# Interface mutations in a nanobody designed against Protein S100

The target was Protein S100 from Euteleostomi: MSELEKAMMALIEVFHQYSRKEGDKRKLKKSELKELINNELTHFLEEIKEQEAVDKVMETLDSDGDGECDFQEFMAFIAMITAACHEFFTQE

The starting nanobody, numbered sequentially rather than by an antibody scheme, was: QLQLVESGGGLVQAGGSMRLSCAASGSLSKGPSGWHRQAPGKQRELVAAIFADYTNYDDSVKGRFTISRDNTKNTVYLQMNSLKVEDTAVYYCARGALLDYLEDYWGQGTQVTVSS

Folding the sequences together gives this model.
């Protein structure tokens, strides 16, 4: 597999590692999203300690308002973080 | 609120060396951090950045400048060698935000003047 394909599979695997823990295994609950951020994005993001921070992140991602994050919403989140990081590294 | 304070700037002859320091009031282990510069009449441009094990440099400074970080001192350094008159600028330390709830942080800048 190419480096790009490896990265795509890693995103899928990490999402399912956290989404499969409780309830609908295809979606991330607020608690699962918090765990994912705090365990897997330790260099990108500050640790989330407060419920209000989790609620704000979920509100941003949860386009259908069901209080959970599906894979497509998760990918949008990753794209946002990656793009913001890329902007810091560019000369614009 | 994170505060960034640059030091080490000043006047230096072309061909010389200078080290800039950026002291942070909190941790620099999260997000990208580094140095931008703005010469008179020009747009601010990236000079060097560090994020975890990743470093990136503007092409105009590659091989001459080195960025490093000391997480125990919450400090980012820019070692500048073989300085050119074209390197004259205000150098800003910055720490990038990756989400809306974290904002970009910038220092007030330190002047570097390279005389011929």
């Amino acid at each position: 597999m190419s480096e790009l394909e490896k990265a795509m599979m890693a995103l899928i695997e990490v999402f399912h590692q956290y989404s499969r823990k409780e309830g609908d295994k295809r979606k991330l609950k607020k608690s699962e999203l918090k765990e994912l951020i705090n365990n897997e994005l330790t260099h990108f993001l500050e640790e989330i300690k407060e419920q209000e921070a989790v609620d704000k992140v979920m509100e941003t991602l949860d386009s259908d308002g069901d209080g959970e994050c599906d894979f497509q919403e998760f990918m949008a989140f990753i794209a946002m973080i990656t793009a913001a990081c890329h902007e810091f590294f560019t000369q614009e | 609120q994170l505060q960034l304070v640059e030091s080490g700037g000043g006047l230096v002859q072309a061909g010389g060396s200078m080290r800039l320091s950026c002291a942070a009031s909190g941790s620099l282990s999260k997000g990208p951090s580094g140095w931008h510069r703005q010469a008179p009449g020009k747009q601010r441009e990236l000079v060097a950045a560090i994020f975890a094990d990743y470093t990136n440099y503007d092409d105009s400074v590659k091989g001459r400048f080195t960025i490093s970080r000391d997480n125990t001192k919450n400090t980012v350094y820019l070692q500048m060698n073989s300085l050119k008159v074209e390197d004259t600028a205000v150098y800003y330390c910055a720490r990038g935000a990756l989400l809306d709830y974290l904002e970009d942080y910038w220092g007030q800048g330190t002047q570097v003047t390279v005389s011929s």

All structures and outcomes described here were computed rather than measured, and real binding may differ.

## The start of CDR3 and the middle of CDR1

The first candidate carried R95->N in CDR3 and was predicted to form its complex less readily than the starting design, which served as the initial baseline. The mutation exchanged a long, positive side chain for a short, neutral amide. Neither binder could be placed reliably on the target, so no particular contact explained the decline.

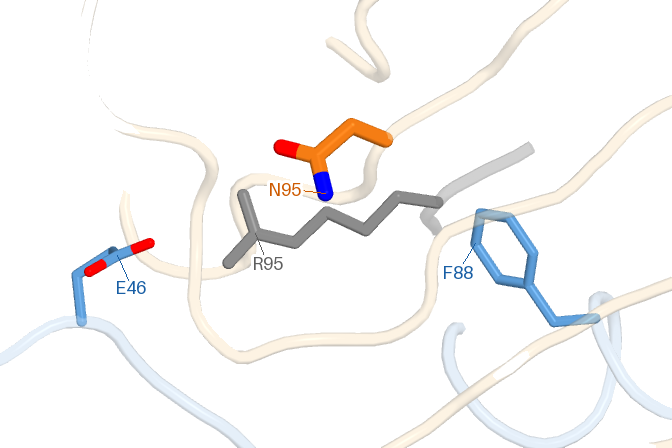
The binder mutation R95->N near target E46 and F88, with the old side chain in gray, the new one in orange and the target's residues in blue. In every panel, a dashed line is a polar contact in that particular model; the discussion ignores those that don't recur across predictions.

Computationally, the binder carrying G96->I, at the next CDR3 position, bound unfavorably compared with the baseline. Isoleucine added a branched hydrocarbon where there had been no side chain, but the binding mode remained uncertain. Hydrophobic bulk alone appeared to be of no use here.

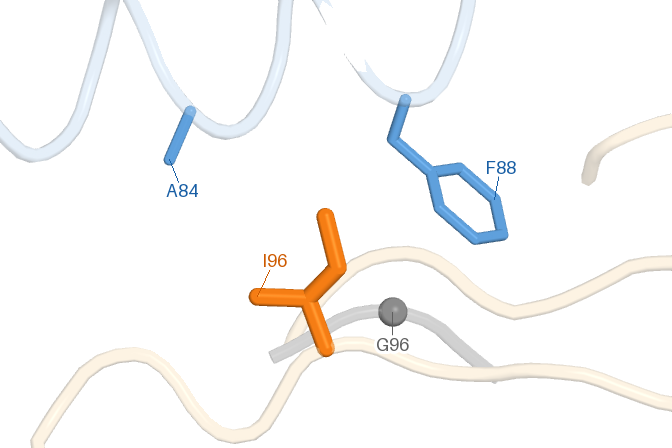
The binder mutation G96->I, shown with target A84 and F88.

The predicted affinity of the CDR1 variant G31->A came out behind that of the baseline. With no dependable geometry for either complex, the cause could only be inferred. Even a methyl group restricts the backbone conformations open to glycine, and the loop may have needed that freedom.

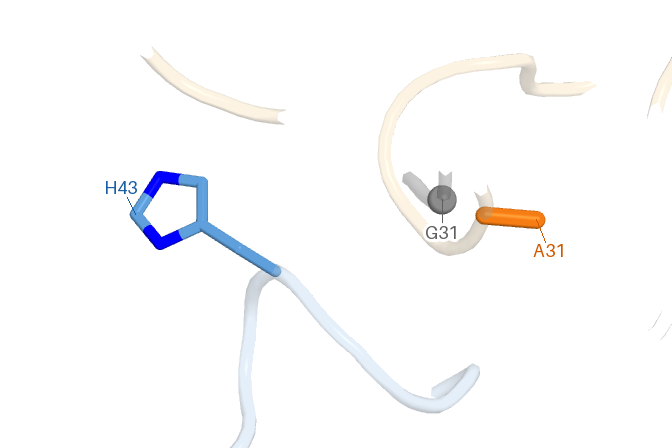
The binder mutation G31->A beside target H43.

With G31->I at the same position, the complex was expected to form less readily than the baseline's. Again there were no trustworthy contacts to compare. That both a small and a large side chain fared worse suggested a preference for glycine, and the starting design remained the baseline.

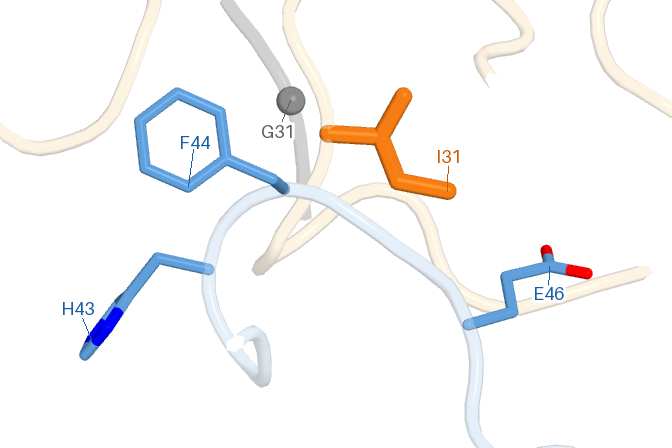
The binder mutation G31->I, drawn with target H43, F44 and E46.

In the calculations, the binder carrying G96->R in CDR3 bound more favorably than the baseline. The nanobody now took up a well-defined position, in which R96 lay against target A84 and F88, donated a hydrogen bond to the A84 backbone and formed a salt bridge with target E87. Arginine probably suited this helix because its aliphatic stem could cover nonpolar surface while its charged tip made polar interactions unavailable to isoleucine. The mutation was carried forward.

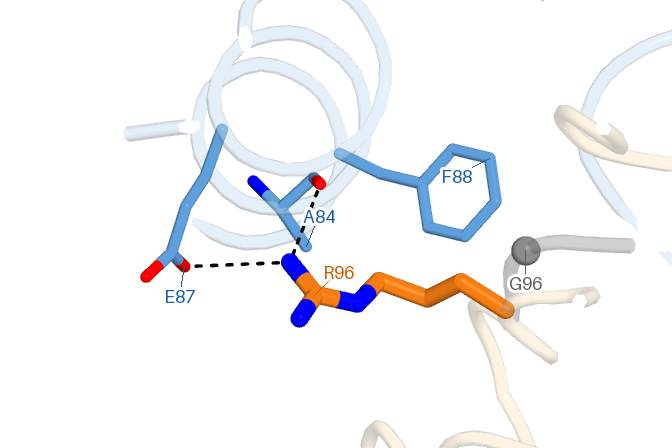
The binder mutation G96->R alongside target A84, E87 and F88.

## CDR1 and the neighboring CDR2

The modelled affinity of the CDR1 variant L28->K came out ahead of the baseline's. L28 had made no consistent contact, whereas K28 rested against E46 in a target loop. The backbones of binder S29 and K30 also gained hydrogen bonds to that glutamate, while binder R95 lost its salt bridge to it. A positive side chain may have helped draw CDR1 toward the acidic residue, although K28 formed no salt bridge itself. This candidate became the baseline.

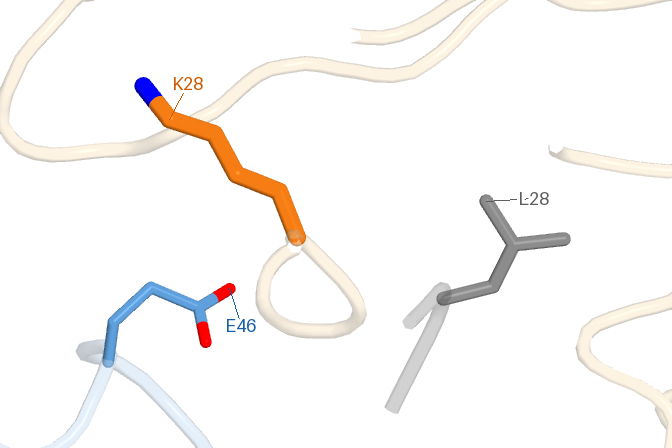
The binder mutation L28->K near target E46, with the old binder superimposed on the new pose.

When the binder underwent I50->V in CDR2, its complex was predicted to form about as readily as before. Both side chains only grazed target F89, so shortening the residue by a carbon presumably changed little at the interface. The baseline kept I50.

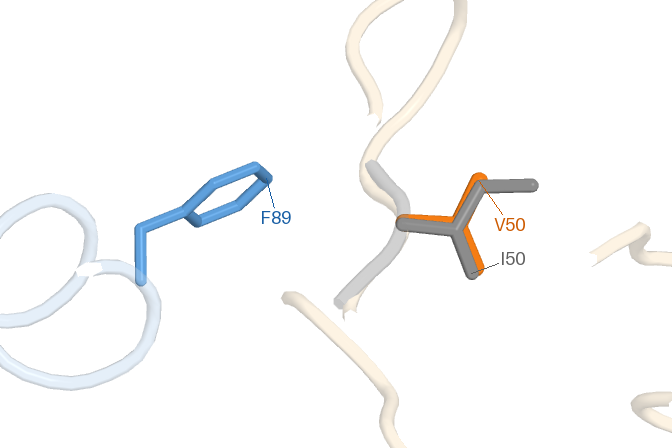
The binder mutation I50->V beside target F89.

The candidate carrying K30->Y in CDR1 was computed to bind far less favorably than the baseline. K30 had lain along target T42, H43, L45 and E46, hydrogen bonding to the T42 backbone and, through its own backbone, to E46. With tyrosine, the binder could no longer be positioned with confidence. A rigid, neutral ring was probably a poor substitute for a flexible chain that could follow this loop and present an amine at its end.

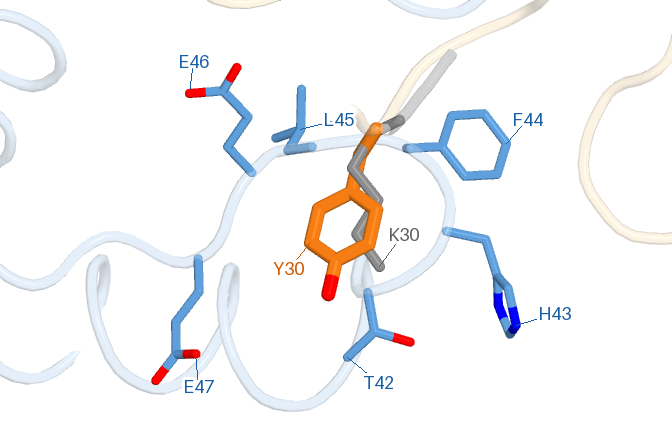
The binder mutation K30->Y, shown with the target segment from T42 to E47.

Set against the baseline, the predicted affinity of G34->D, at the end of CDR1, fell far behind. G34 had made only glancing contact with target F88, and the aspartate variant had no reliable binding mode. Such a faint contact did not explain so large an effect, though a carboxylate may have been costly to bury near the aromatic ring or may have disturbed the nanobody's own packing.

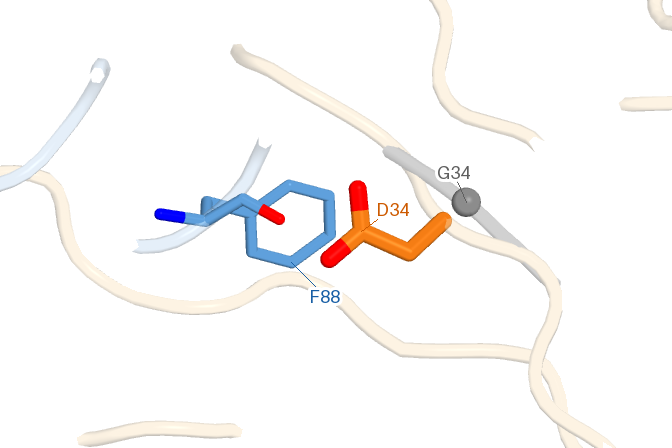
The binder mutation G34->D near target F88, with the variant superimposed on the earlier design's pose.

## CDR3 at the target helices and CDR1 at the target loop

With L99->M + L102->R in CDR3, the complex was predicted to form more readily than the baseline's. L99 had contacted target L45, and M99 kept that contact while reaching target I48 and V57. L102 had lacked a stable partner, whereas R102 met target A84 and formed a salt bridge with E87. Binder Y101 also settled against target T60. Either methionine's flexible reach into a hydrophobic patch or the new charge pair could have helped, but neither mutation was tested alone. Both were carried forward.

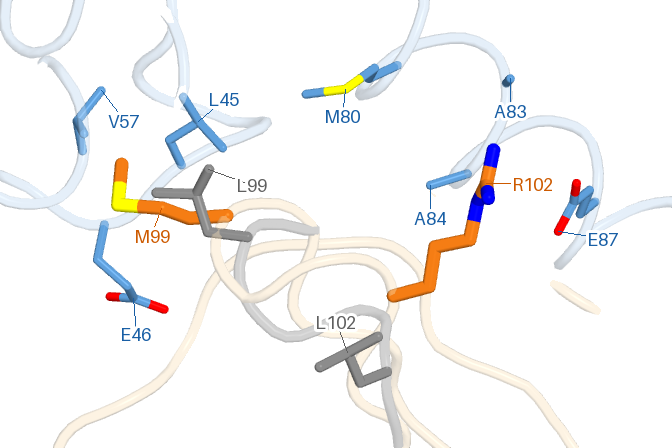
The binder mutations L99->M + L102->R among target residues including L45, V57, A84 and E87.

Computationally, the binder carrying K28->S in CDR1 bound less favorably than the baseline. Serine made a hydrogen bond to target E46 in place of lysine's packing, and binder R102 lost its contact with target A84. The new bond apparently did not make up for the length and positive charge of lysine, which was retained.

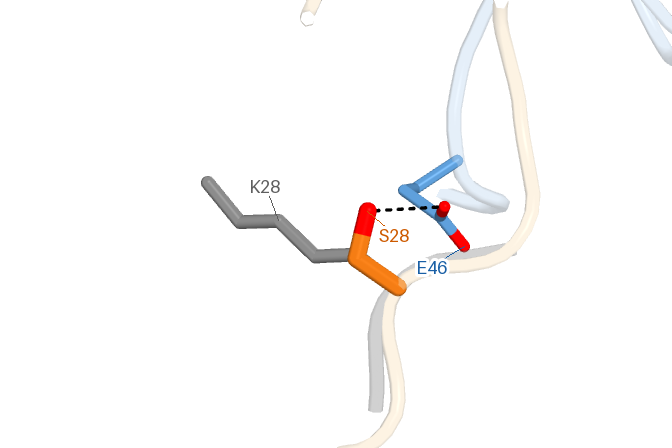
The binder mutation K28->S beside target E46.

The expected affinity of the CDR3 variant R96->L came out far behind the baseline's. Leucine could supply neither the salt bridge to target E87 nor the hydrogen bond to the A84 backbone, and the complex lost its defined arrangement. Together with the isoleucine result, this suggested that position 96 depended on arginine's polar tip, beyond any nonpolar contact with target A84 and F88.

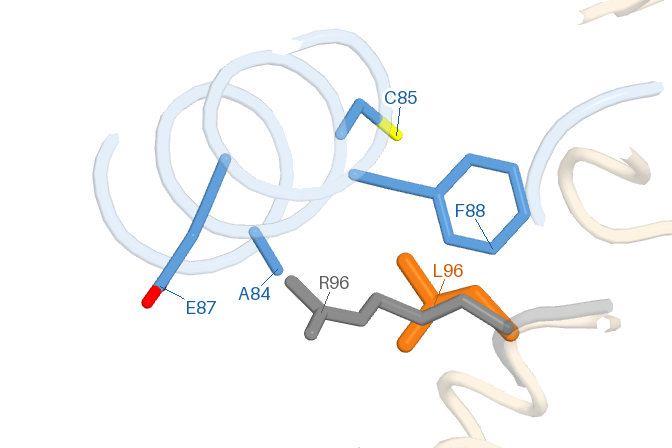
The binder mutation R96->L, drawn with target A84, C85, E87 and F88.

After the mutation S29->N in CDR1, the modelled complex formed less readily than that of the baseline. Residue 29 kept its backbone hydrogen bond to target E46, but its neighbors were affected: K28 parted from target E46, K30 no longer lay against target T42, and G31 lost its main-chain hydrogen bond with target H43. The smaller serine may therefore have supported a loop shape that let the surrounding residues engage.

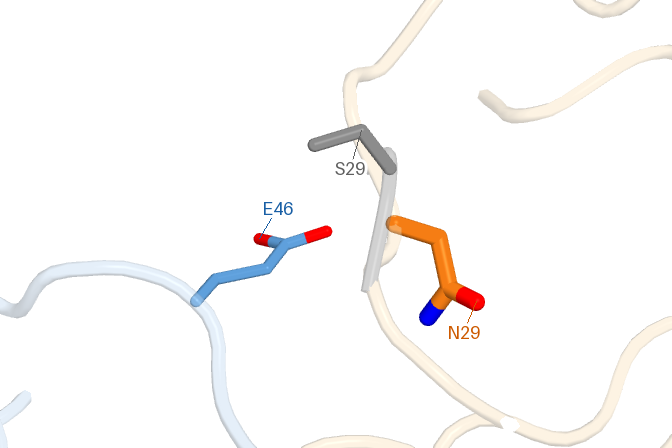
The binder mutation S29->N near target E46.

The binder carrying S33->Y in CDR1 was computed to bind comparably to the baseline. Despite its size, tyrosine only brushed target F88, as serine had. Binder R95 regained a salt bridge with target E46 while binder P32 lost contact with target C85, changes that may have offset one another. The mutation was not adopted.

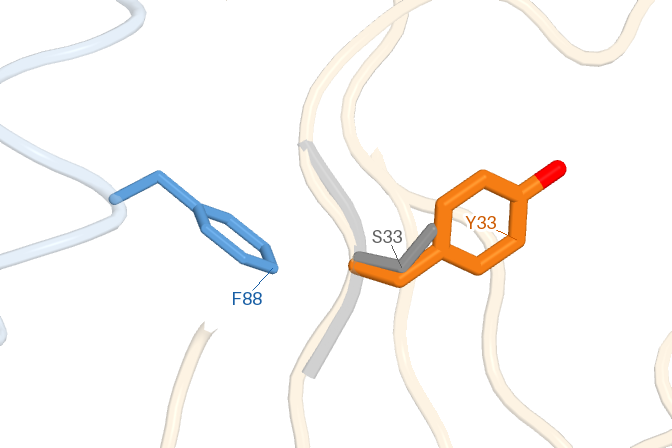
The binder mutation S33->Y beside target F88.

For K30->T + R96->Y, spanning CDR1 and CDR3, the predicted affinity fell far behind the baseline's. The candidate lacked both the lysine that had followed the target loop from T42 to E46 and the arginine that had engaged target A84, E87 and F88, and its placement became uncertain. The loss could not be divided between the mutations, although each position had already proved sensitive to a different replacement.

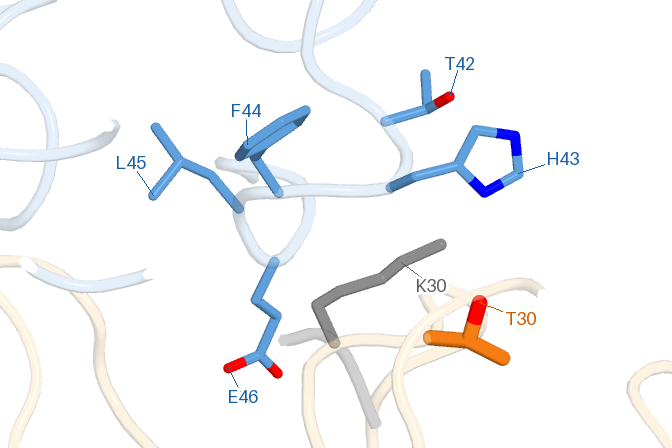
The binder mutation K30->T, shown with the target segment from T42 to E46.

## CDR2 and the target's aromatic residues

When the binder underwent F51->L in CDR2, its complex was predicted to form more readily than the baseline's. F51 had contacted target H43, F44, C85 and F89. Leucine kept all but C85, and the adjacent binder residue A52 gained contact with H43. Elsewhere, binder P32 parted from target C85, binder Y101 parted from target T60, and binder N56 lost a hydrogen bond to the target F89 backbone. The contacts alone did not explain the improvement, though the smaller side chain may have fitted more comfortably among the target's rings. The mutation was kept.

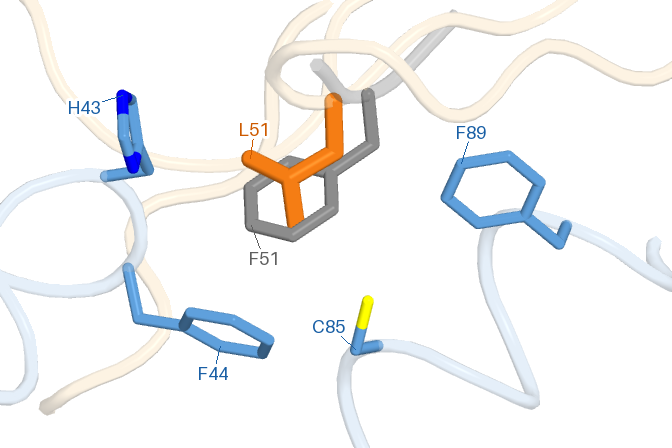
The binder mutation F51->L among target H43, F44, C85 and F89.

## The interface as a whole

The best design of the series combined L28->K + F51->L + G96->R + L99->M + L102->R. Its interface was confidently modelled, and it was predicted to bind far better than the starting nanobody.

Its sequence was: QLQLVESGGGLVQAGGSMRLSCAASGSKSKGPSGWHRQAPGKQRELVAAILADYTNYDDSVKGRFTISRDNTKNTVYLQMNSLKVEDTAVYYCARRALMDYREDYWGQGTQVTVSS

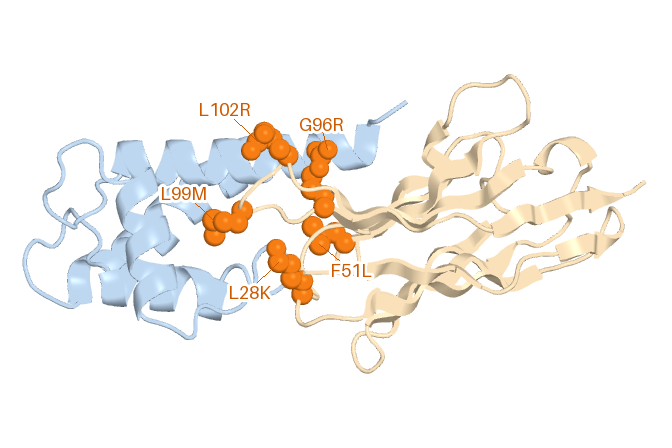
The whole final complex, with the target in pale blue, the binder in pale orange and the side chains that differ from the start as orange spheres.

Along the target loop from T42 to E46, the predictions favored a CDR1 that offered both positive side chains and backbone hydrogen bonds. This meant lysine at binder positions 28 and 30, a small serine at 29, and glycine at 31, whose main chain paired with that of target H43. On the helix bearing target A84, E87 and F88, they favored arginine at binder position 96, the only residue tried there that combined packing, a hydrogen bond and a salt bridge.

The target's nonpolar surface was met largely by small or aliphatic side chains. Binder P32, A49 and A94 lay against target F88, while binder L51 contacted target H43, F44 and F89, the last also flanked by binder L46, Y54 and N56. Binder L98 covered target F44, I81, A84 and C85, and binder M99 reached target L45, V57 and F77. M99 and R102 were supported only as a pair, and R102 was not among the steady contacts of the final complex.

The predictions weighed most heavily against tyrosine at binder position 30, aspartate at 34 and leucine at 96, and also against replacing G31 or putting asparagine at 29 or 95. The mutations tried at 33 and 50 made little difference. Overall, they favored a binder with long, basic side chains near the target's glutamates, small residues between and beside the CDR1 lysines, and moderately sized hydrophobic groups against the target's aromatic rings.